Engineering a Nanobody Against a Glutaredoxin Domain-Containing Protein

The target is a glutaredoxin domain-containing protein from Actinomycetes: MPDLTRTMSHRDDALRVVMWTKPGCAACARTEKLLTRHDVPVLEEDMTAEILQFAADMGFREAPVVLGVRPDGTSTWWAGLDFTRIAEFVGLARKERDHV

The starting nanobody, numbered sequentially along its chain, is: QVQLQESGGGLVQAGGSLRLSCAASGRTSNILTMGWFRKAPGKEREFVAAIRRSSGSTYYADSVKGRFAFSRDNAKNTVYLQMNSLKPEDTAVYYCVASLLPFFSSRLEDYAGYWGQGTQVTVSS

This is the structural model for those sequences.
């Protein structure tokens, strides 16, 4: 360790998203589609009891549960269909492509 | 970002002890879990031990329980792994990991974790 995936994500400044989803979740599908359509790197995971408990402790009651990591190393968690967070990460992905 | 500086590896005879250290620096405020994985040649990487930042709770792989002890110094953003009663099968490269997740996951730490360069531990018989 590390493996090839770690090598590709070696830049600690890389924009990335992990989202935990449930089957049949419209908000999950919509979130994933909007992010990937706009070139935000997204790793999808099946919802787990551990993530459900963590989300509940943060006051989140909806799916998806999402971790977003920004190029500056800061991060944020959100839940459900959150248009503000989606727009933020889409905007960051455009900035990365423009290489500014 | 987060930088991790590992130290304390080396060569030791079976039955001996080593203490690994990992100092974290940079943007550490979002780190929820710190701990150790190890990788031996020909084997998949293996979880060793972790500590949750918020509670200080520690947890261990079954293969090291009772022999390894995890501790931390939050003021220095440093974690320690005391390794006692070392066996040849403990031989591996040990990686410190600082994770944005509230738990360790072998798969997800490539995305949500920051990894040290590794420190070699070699236990001779």

All structures and binding outcomes here are computed predictions, untested by experiment.

The first design gives the nanobody methionine in place of Leu32 and prolines in place of Leu100 and Leu101. For binding the target, this is predicted to be highly detrimental. Originally, Leu32 in CDR1 rests against target Phe54, while in CDR3 Leu100 meets target Leu67 and Val69, and Leu101 meets target Trp20 and Trp77. The variant has no reliable bound model. The prolines may distort CDR3 as well as remove hydrophobic packing.

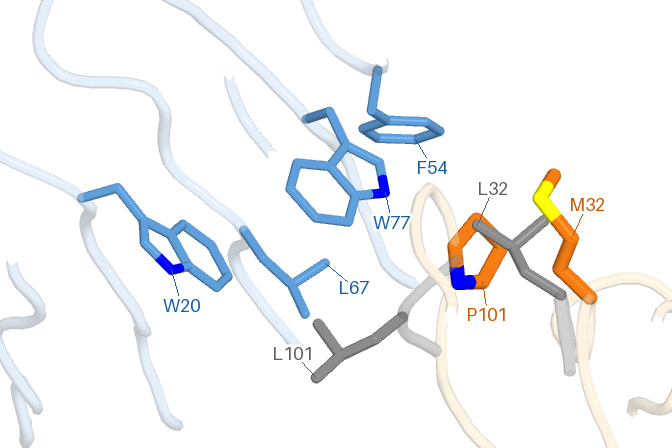
Methionine in place of Leu32 and proline in place of Leu101 are overlaid on the earlier pose, with old side chains gray, new ones orange and target Trp20, Phe54 and Trp77 blue. Dashes in these pictures mark polar contacts in a single prediction; the discussion ignores those that don't recur across predictions.

The next design puts isoleucines in place of Asn30 and Leu32, and arginine in place of Tyr111. Against the target, this variant is predicted to perform far worse than the starting nanobody, which remains the current lead. Asn30 normally hydrogen-bonds to target Ser75, and Tyr111 in CDR3 covers target Val18 and Leu43. A charge may suit that nonpolar patch poorly, but the variant cannot be placed on the target with confidence.

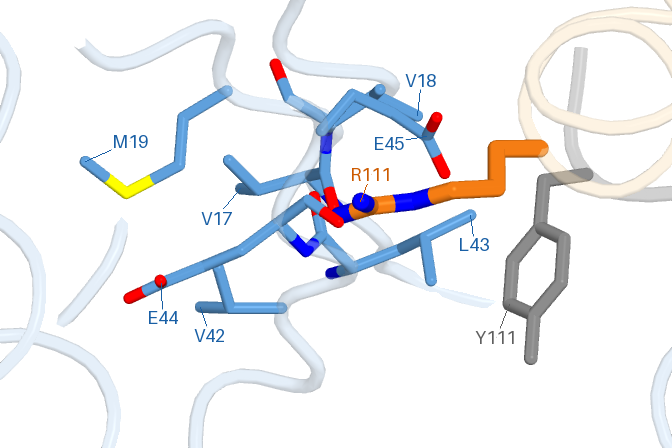
Arginine in place of Tyr111 is overlaid on the earlier pose near target Val18 and Leu43.

With aspartate in place of Asn30, threonine in place of Ser106 and leucine in place of Ala112, the modelled form performs better than the current lead. Asp30 keeps the hydrogen bond to target Ser75 and adds one to its backbone. Where alanine only grazes target Leu67, the longer Leu112 packs against both it and target Val18. Position 106 makes no lasting contact either way. Either gain could be responsible, and all three substitutions are carried forward.

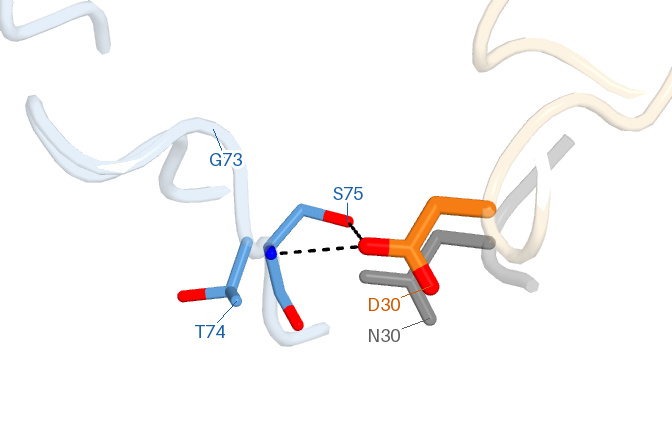
Aspartate in place of Asn30 appears beside target Gly73, Thr74 and Ser75.

As for serine in place of Arg27, asparagine in place of Asp30 and serine in place of Arg107, the nanobody is expected to bind worse than the current lead. Ser27 in CDR1 loses arginine's hydrogen bond to the backbone of target Asp72, and Asn30 only brushes target Ser75. In CDR3, the short, neutral Ser107 cannot keep the salt bridge to target Glu45.

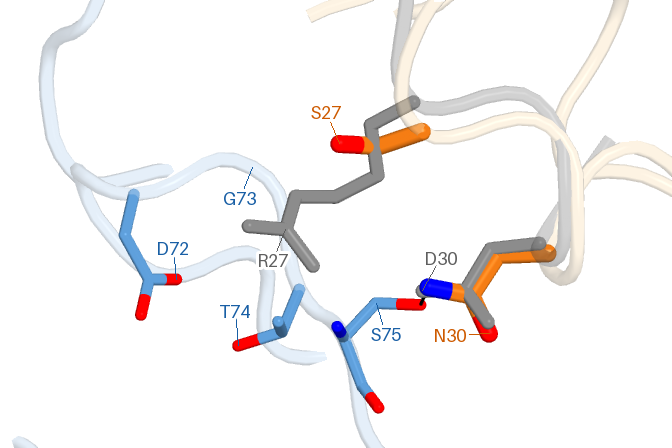
Serine in place of Arg27 and asparagine in place of Asp30 are shown with target Asp72 through Ser75.

Another design has lysine in place of Arg27, alanine in place of Asp30 and tyrosine in place of Gly113. As far as predicted binding goes, the combination is strongly detrimental. Lys27 keeps the charge and touches target Gly73, but the hydrogen bond to target Asp72 disappears. Ala30 loses both bonds to target Ser75, and Tyr113 offers only a glancing contact with target Arg11.

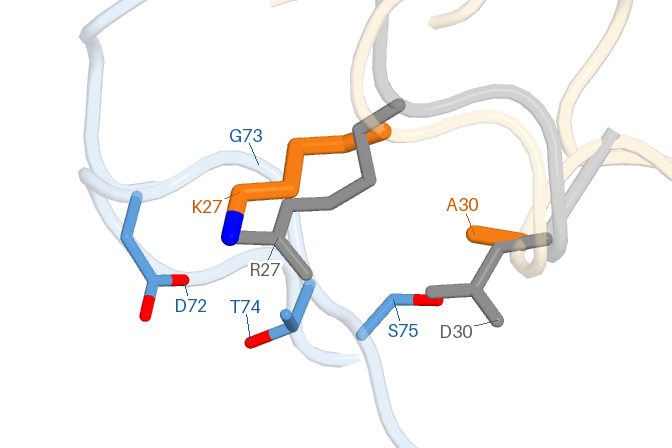
Lysine in place of Arg27 and alanine in place of Asp30 are shown with target Asp72 through Ser75.

The variant with leucines in place of Phe103 and Arg107 and asparagine in place of Leu108 is computed to perform worse than the current lead. Of phenylalanine's partners, target Glu50 and Ile51, Leu103 retains only the first, although nanobody Pro102 picks up the second. Leu107 trades the salt bridge for packing against target Leu43 and Glu45, which polar Asn108 no longer touches. The new packing apparently fails to repay these losses.

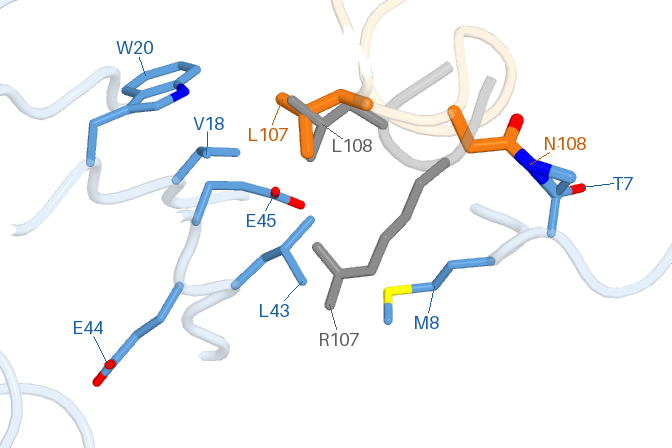
Leucine in place of Arg107 and asparagine in place of Leu108 appear near target Leu43 and Glu45.

The form with valine in place of Ile31 is predicted to perform on a par with the current lead. Neither side chain at this CDR1 position steadily engages the target, so one methyl group probably matters little. Framework Trp115 gains a contact with target Pro2, but the substitution is not retained.

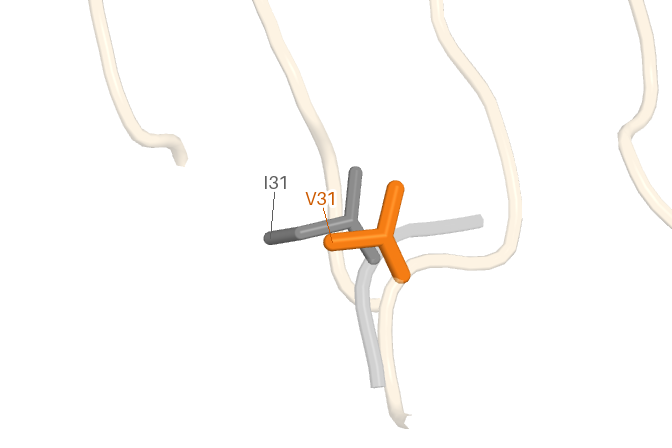
Valine in place of Ile31 is shown with no target residue nearby.

As for isoleucine in place of Phe104, the nanobody ends up with better predicted binding. Neither residue makes sustained contact with the target from this CDR3 position, and nanobody Arg27 loses its packing against target Gly73, so the contacts do not explain the gain. This design becomes the current lead.

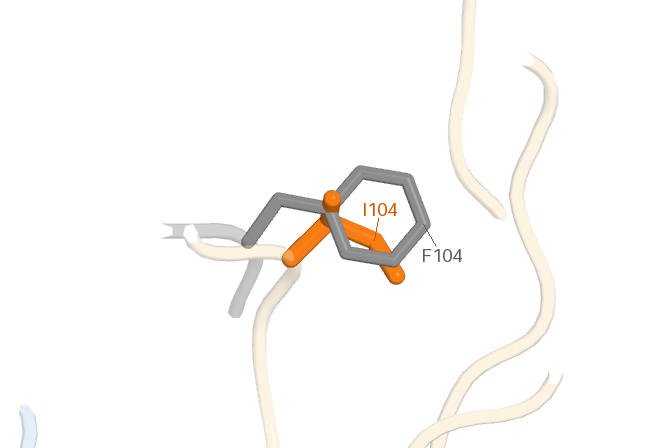
Isoleucine in place of Phe104 has no target residue close enough to draw.

Valine in place of Ile31 is then tried on this new background, and for predicted binding it is neutral. The position again lacks a stable contact, while nanobody Gln1 loses its hydrogen bond to the backbone of target Pro71. The current lead stands.

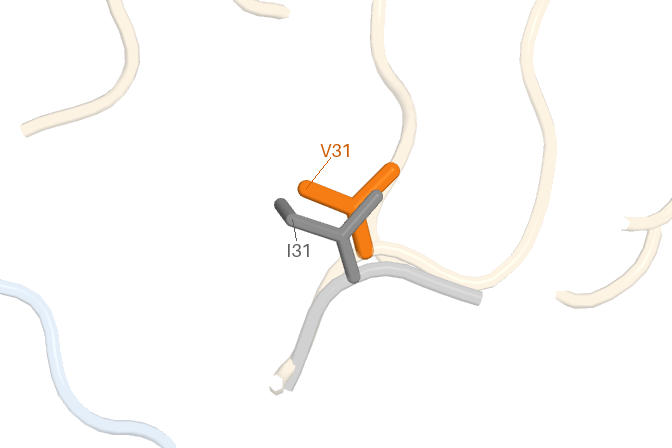
Valine in place of Ile31 again appears without target neighbors.

The next design puts phenylalanine in place of Leu32, glutamate in place of Asp110 and serine in place of Gly113. Against the target, the modelled variant performs far worse than the current lead. Phe32 still meets target Phe54, and Glu110 reaches target Leu4, but Ser113 loses glycine's backbone hydrogen bond to target His10. The nanobody shifts, and its Leu100 leaves target Leu67. The larger side chains may fit the earlier arrangement poorly.

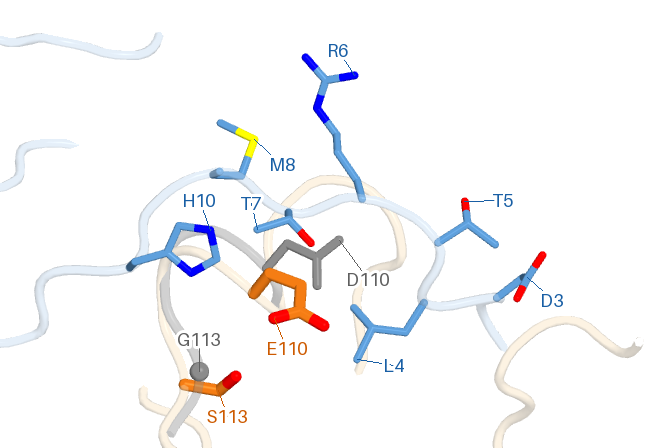
Glutamate in place of Asp110 and serine in place of Gly113 are shown with target Leu4, Arg6 and His10.

With proline in place of Asp30, lysine in place of Leu100 and aspartate in place of Tyr111, the resulting form is predicted to fall far below the current lead. Pro30 forfeits the hydrogen bonds to target Ser75. Asp111 keeps a backbone bond to target Arg16 but loses the ring's packing against target Arg16, Val18 and Leu43. In the shifted complex, Lys100 forms a salt bridge with target Asp13, yet gives up target Leu67 and lies near target Arg16, whose like charge may repel it.

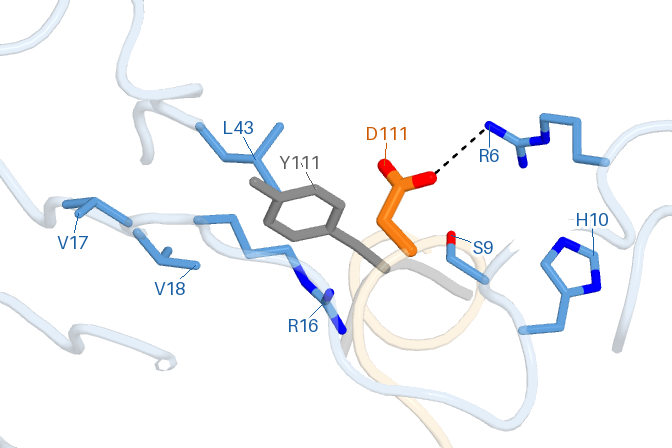
Aspartate in place of Tyr111 appears with target Arg16, Val18 and Leu43.

As for leucine in place of Asp30, the nanobody is expected to bind far worse. Leucine leans on target Thr74, but both hydrogen bonds to target Ser75 vanish. Because this substitution comes alone, it suggests that polar bonding here is worth much more than nonpolar contact.

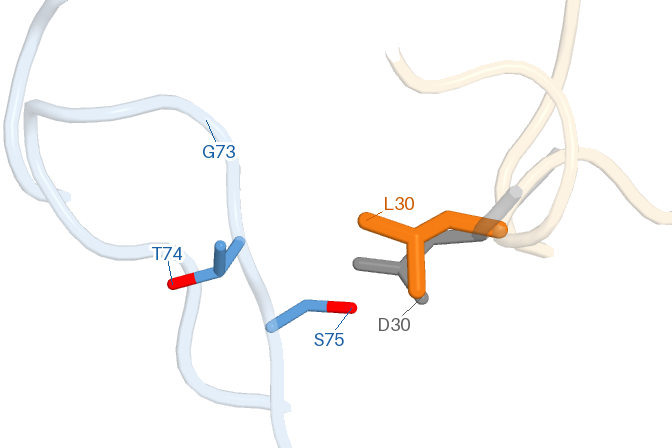
Leucine in place of Asp30 appears beside target Gly73, Thr74 and Ser75.

Another design has valine in place of Ile31, serine in place of Thr33 and valine in place of Glu109. As far as predicted binding goes, the combination is beneficial. None of these CDR1 and CDR3 positions holds a target contact before or after. Elsewhere, Arg27 regains target Gly73 and Leu100 loses target Leu67, leaving the improvement unexplained. All three substitutions enter the current lead.

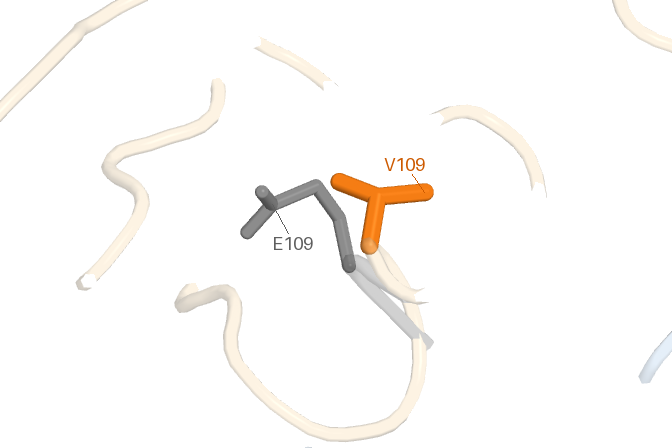
Valine in place of Glu109 is shown with no target residue in range.

Against the target, the variant with isoleucine in place of Leu32 is computed to perform worse than the current lead. Both isomers touch target Phe54. Nanobody Tyr95 and Leu100 gain packing, but Gln1 loses its hydrogen bonds to the backbones of target Asp12 and Pro71. Branching nearer the main chain may subtly alter the fit.

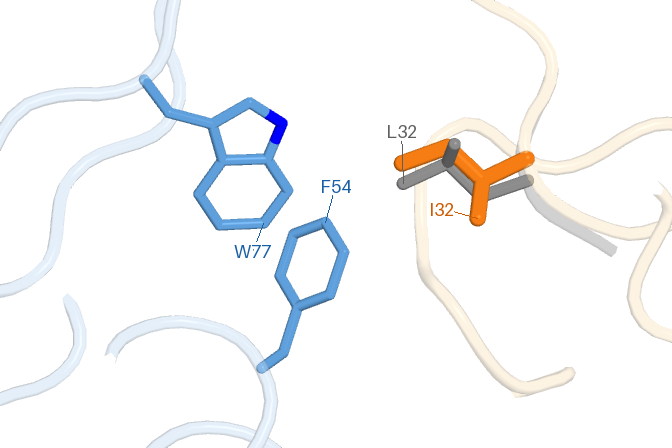
Isoleucine in place of Leu32 appears with target Phe54 and Trp77.

The form with proline in place of Leu108, valine in place of Gly113 and glycine in place of Tyr114 is predicted to perform far worse than the current lead. Pro108 abandons target Leu43 and Glu45, Val113 merely skims target Asp12, and Gly114 loses tyrosine's faint contacts. The nanobody moves, and its Gln1 loses both hydrogen bonds, perhaps because exchanging glycines and adding proline reshapes CDR3.

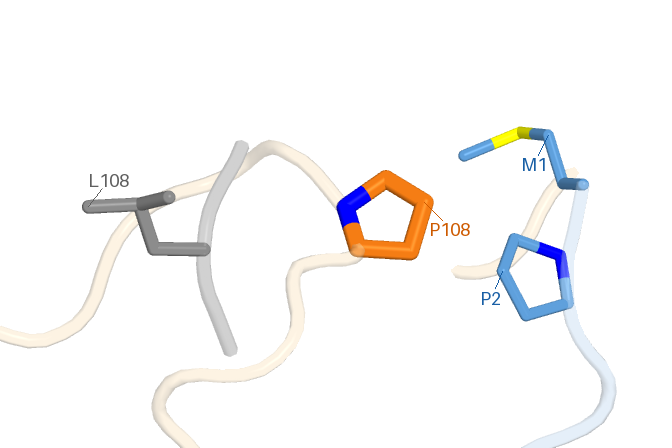
Proline in place of Leu108 is shown near target Met1 and Pro2, with the earlier nanobody overlaid on the new pose.

As for arginine in place of Pro102, tyrosine in place of Leu108 and threonine in place of Asp110, predicted binding ends up far worse. In the current lead, Pro102 sits against target Phe54, Leu108 meets target Leu43 and Glu45, and Asp110 scarcely reaches target Pro2. Added charge and bulk may disrupt this packing, though no trustworthy complex emerges to show it.

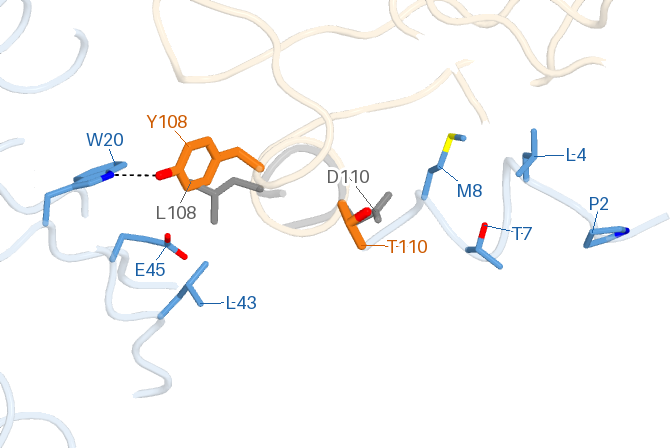
Tyrosine in place of Leu108 and threonine in place of Asp110 are shown with target Pro2, Leu43 and Glu45.

The best design overall carries Asp30, Val31, Ser33, Ile104, Thr106, Val109 and Leu112. It has a confidently modelled interface and is predicted to bind far better than the starting nanobody: QVQLQESGGGLVQAGGSLRLSCAASGRTSDVLSMGWFRKAPGKEREFVAAIRRSSGSTYYADSVKGRFAFSRDNAKNTVYLQMNSLKPEDTAVYYCVASLLPFISTRLVDYLGYWGQGTQVTVSS

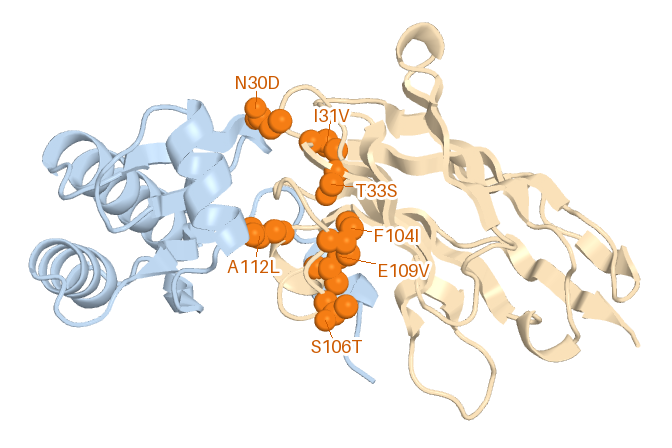
The complete complex shows the target in pale blue and the nanobody in pale orange, with substituted side chains as orange spheres.

The predictions favor a binder that pairs polar contacts with a broad hydrophobic surface. The clearest preference is for aspartate at position 30, hydrogen-bonded to target Ser75. Nanobody Gln1 and Arg27 bond to the target's backbone, and Arg107 pairs with target Glu45. Against target Phe54, position 32 does better with leucine than isoleucine.

In CDR3, the favored side chains are mostly nonpolar or aromatic: Leu100 for target Val69, Leu101 for target Trp20 and Trp77, Pro102 and Phe103 for the target helix bearing Ile51 and Phe54, and Leu108, Tyr111 and Leu112 for target Val18, Leu43 and Leu67. These preferences rest on combined substitutions, whereas isoleucine at position 104 helps on its own, without a steady contact. The predictions argue against nonpolar residues at position 30 and, less individually, against removing the two contacting arginines, enlarging Gly113, or introducing prolines or charges into the hydrophobic contacts of CDR3.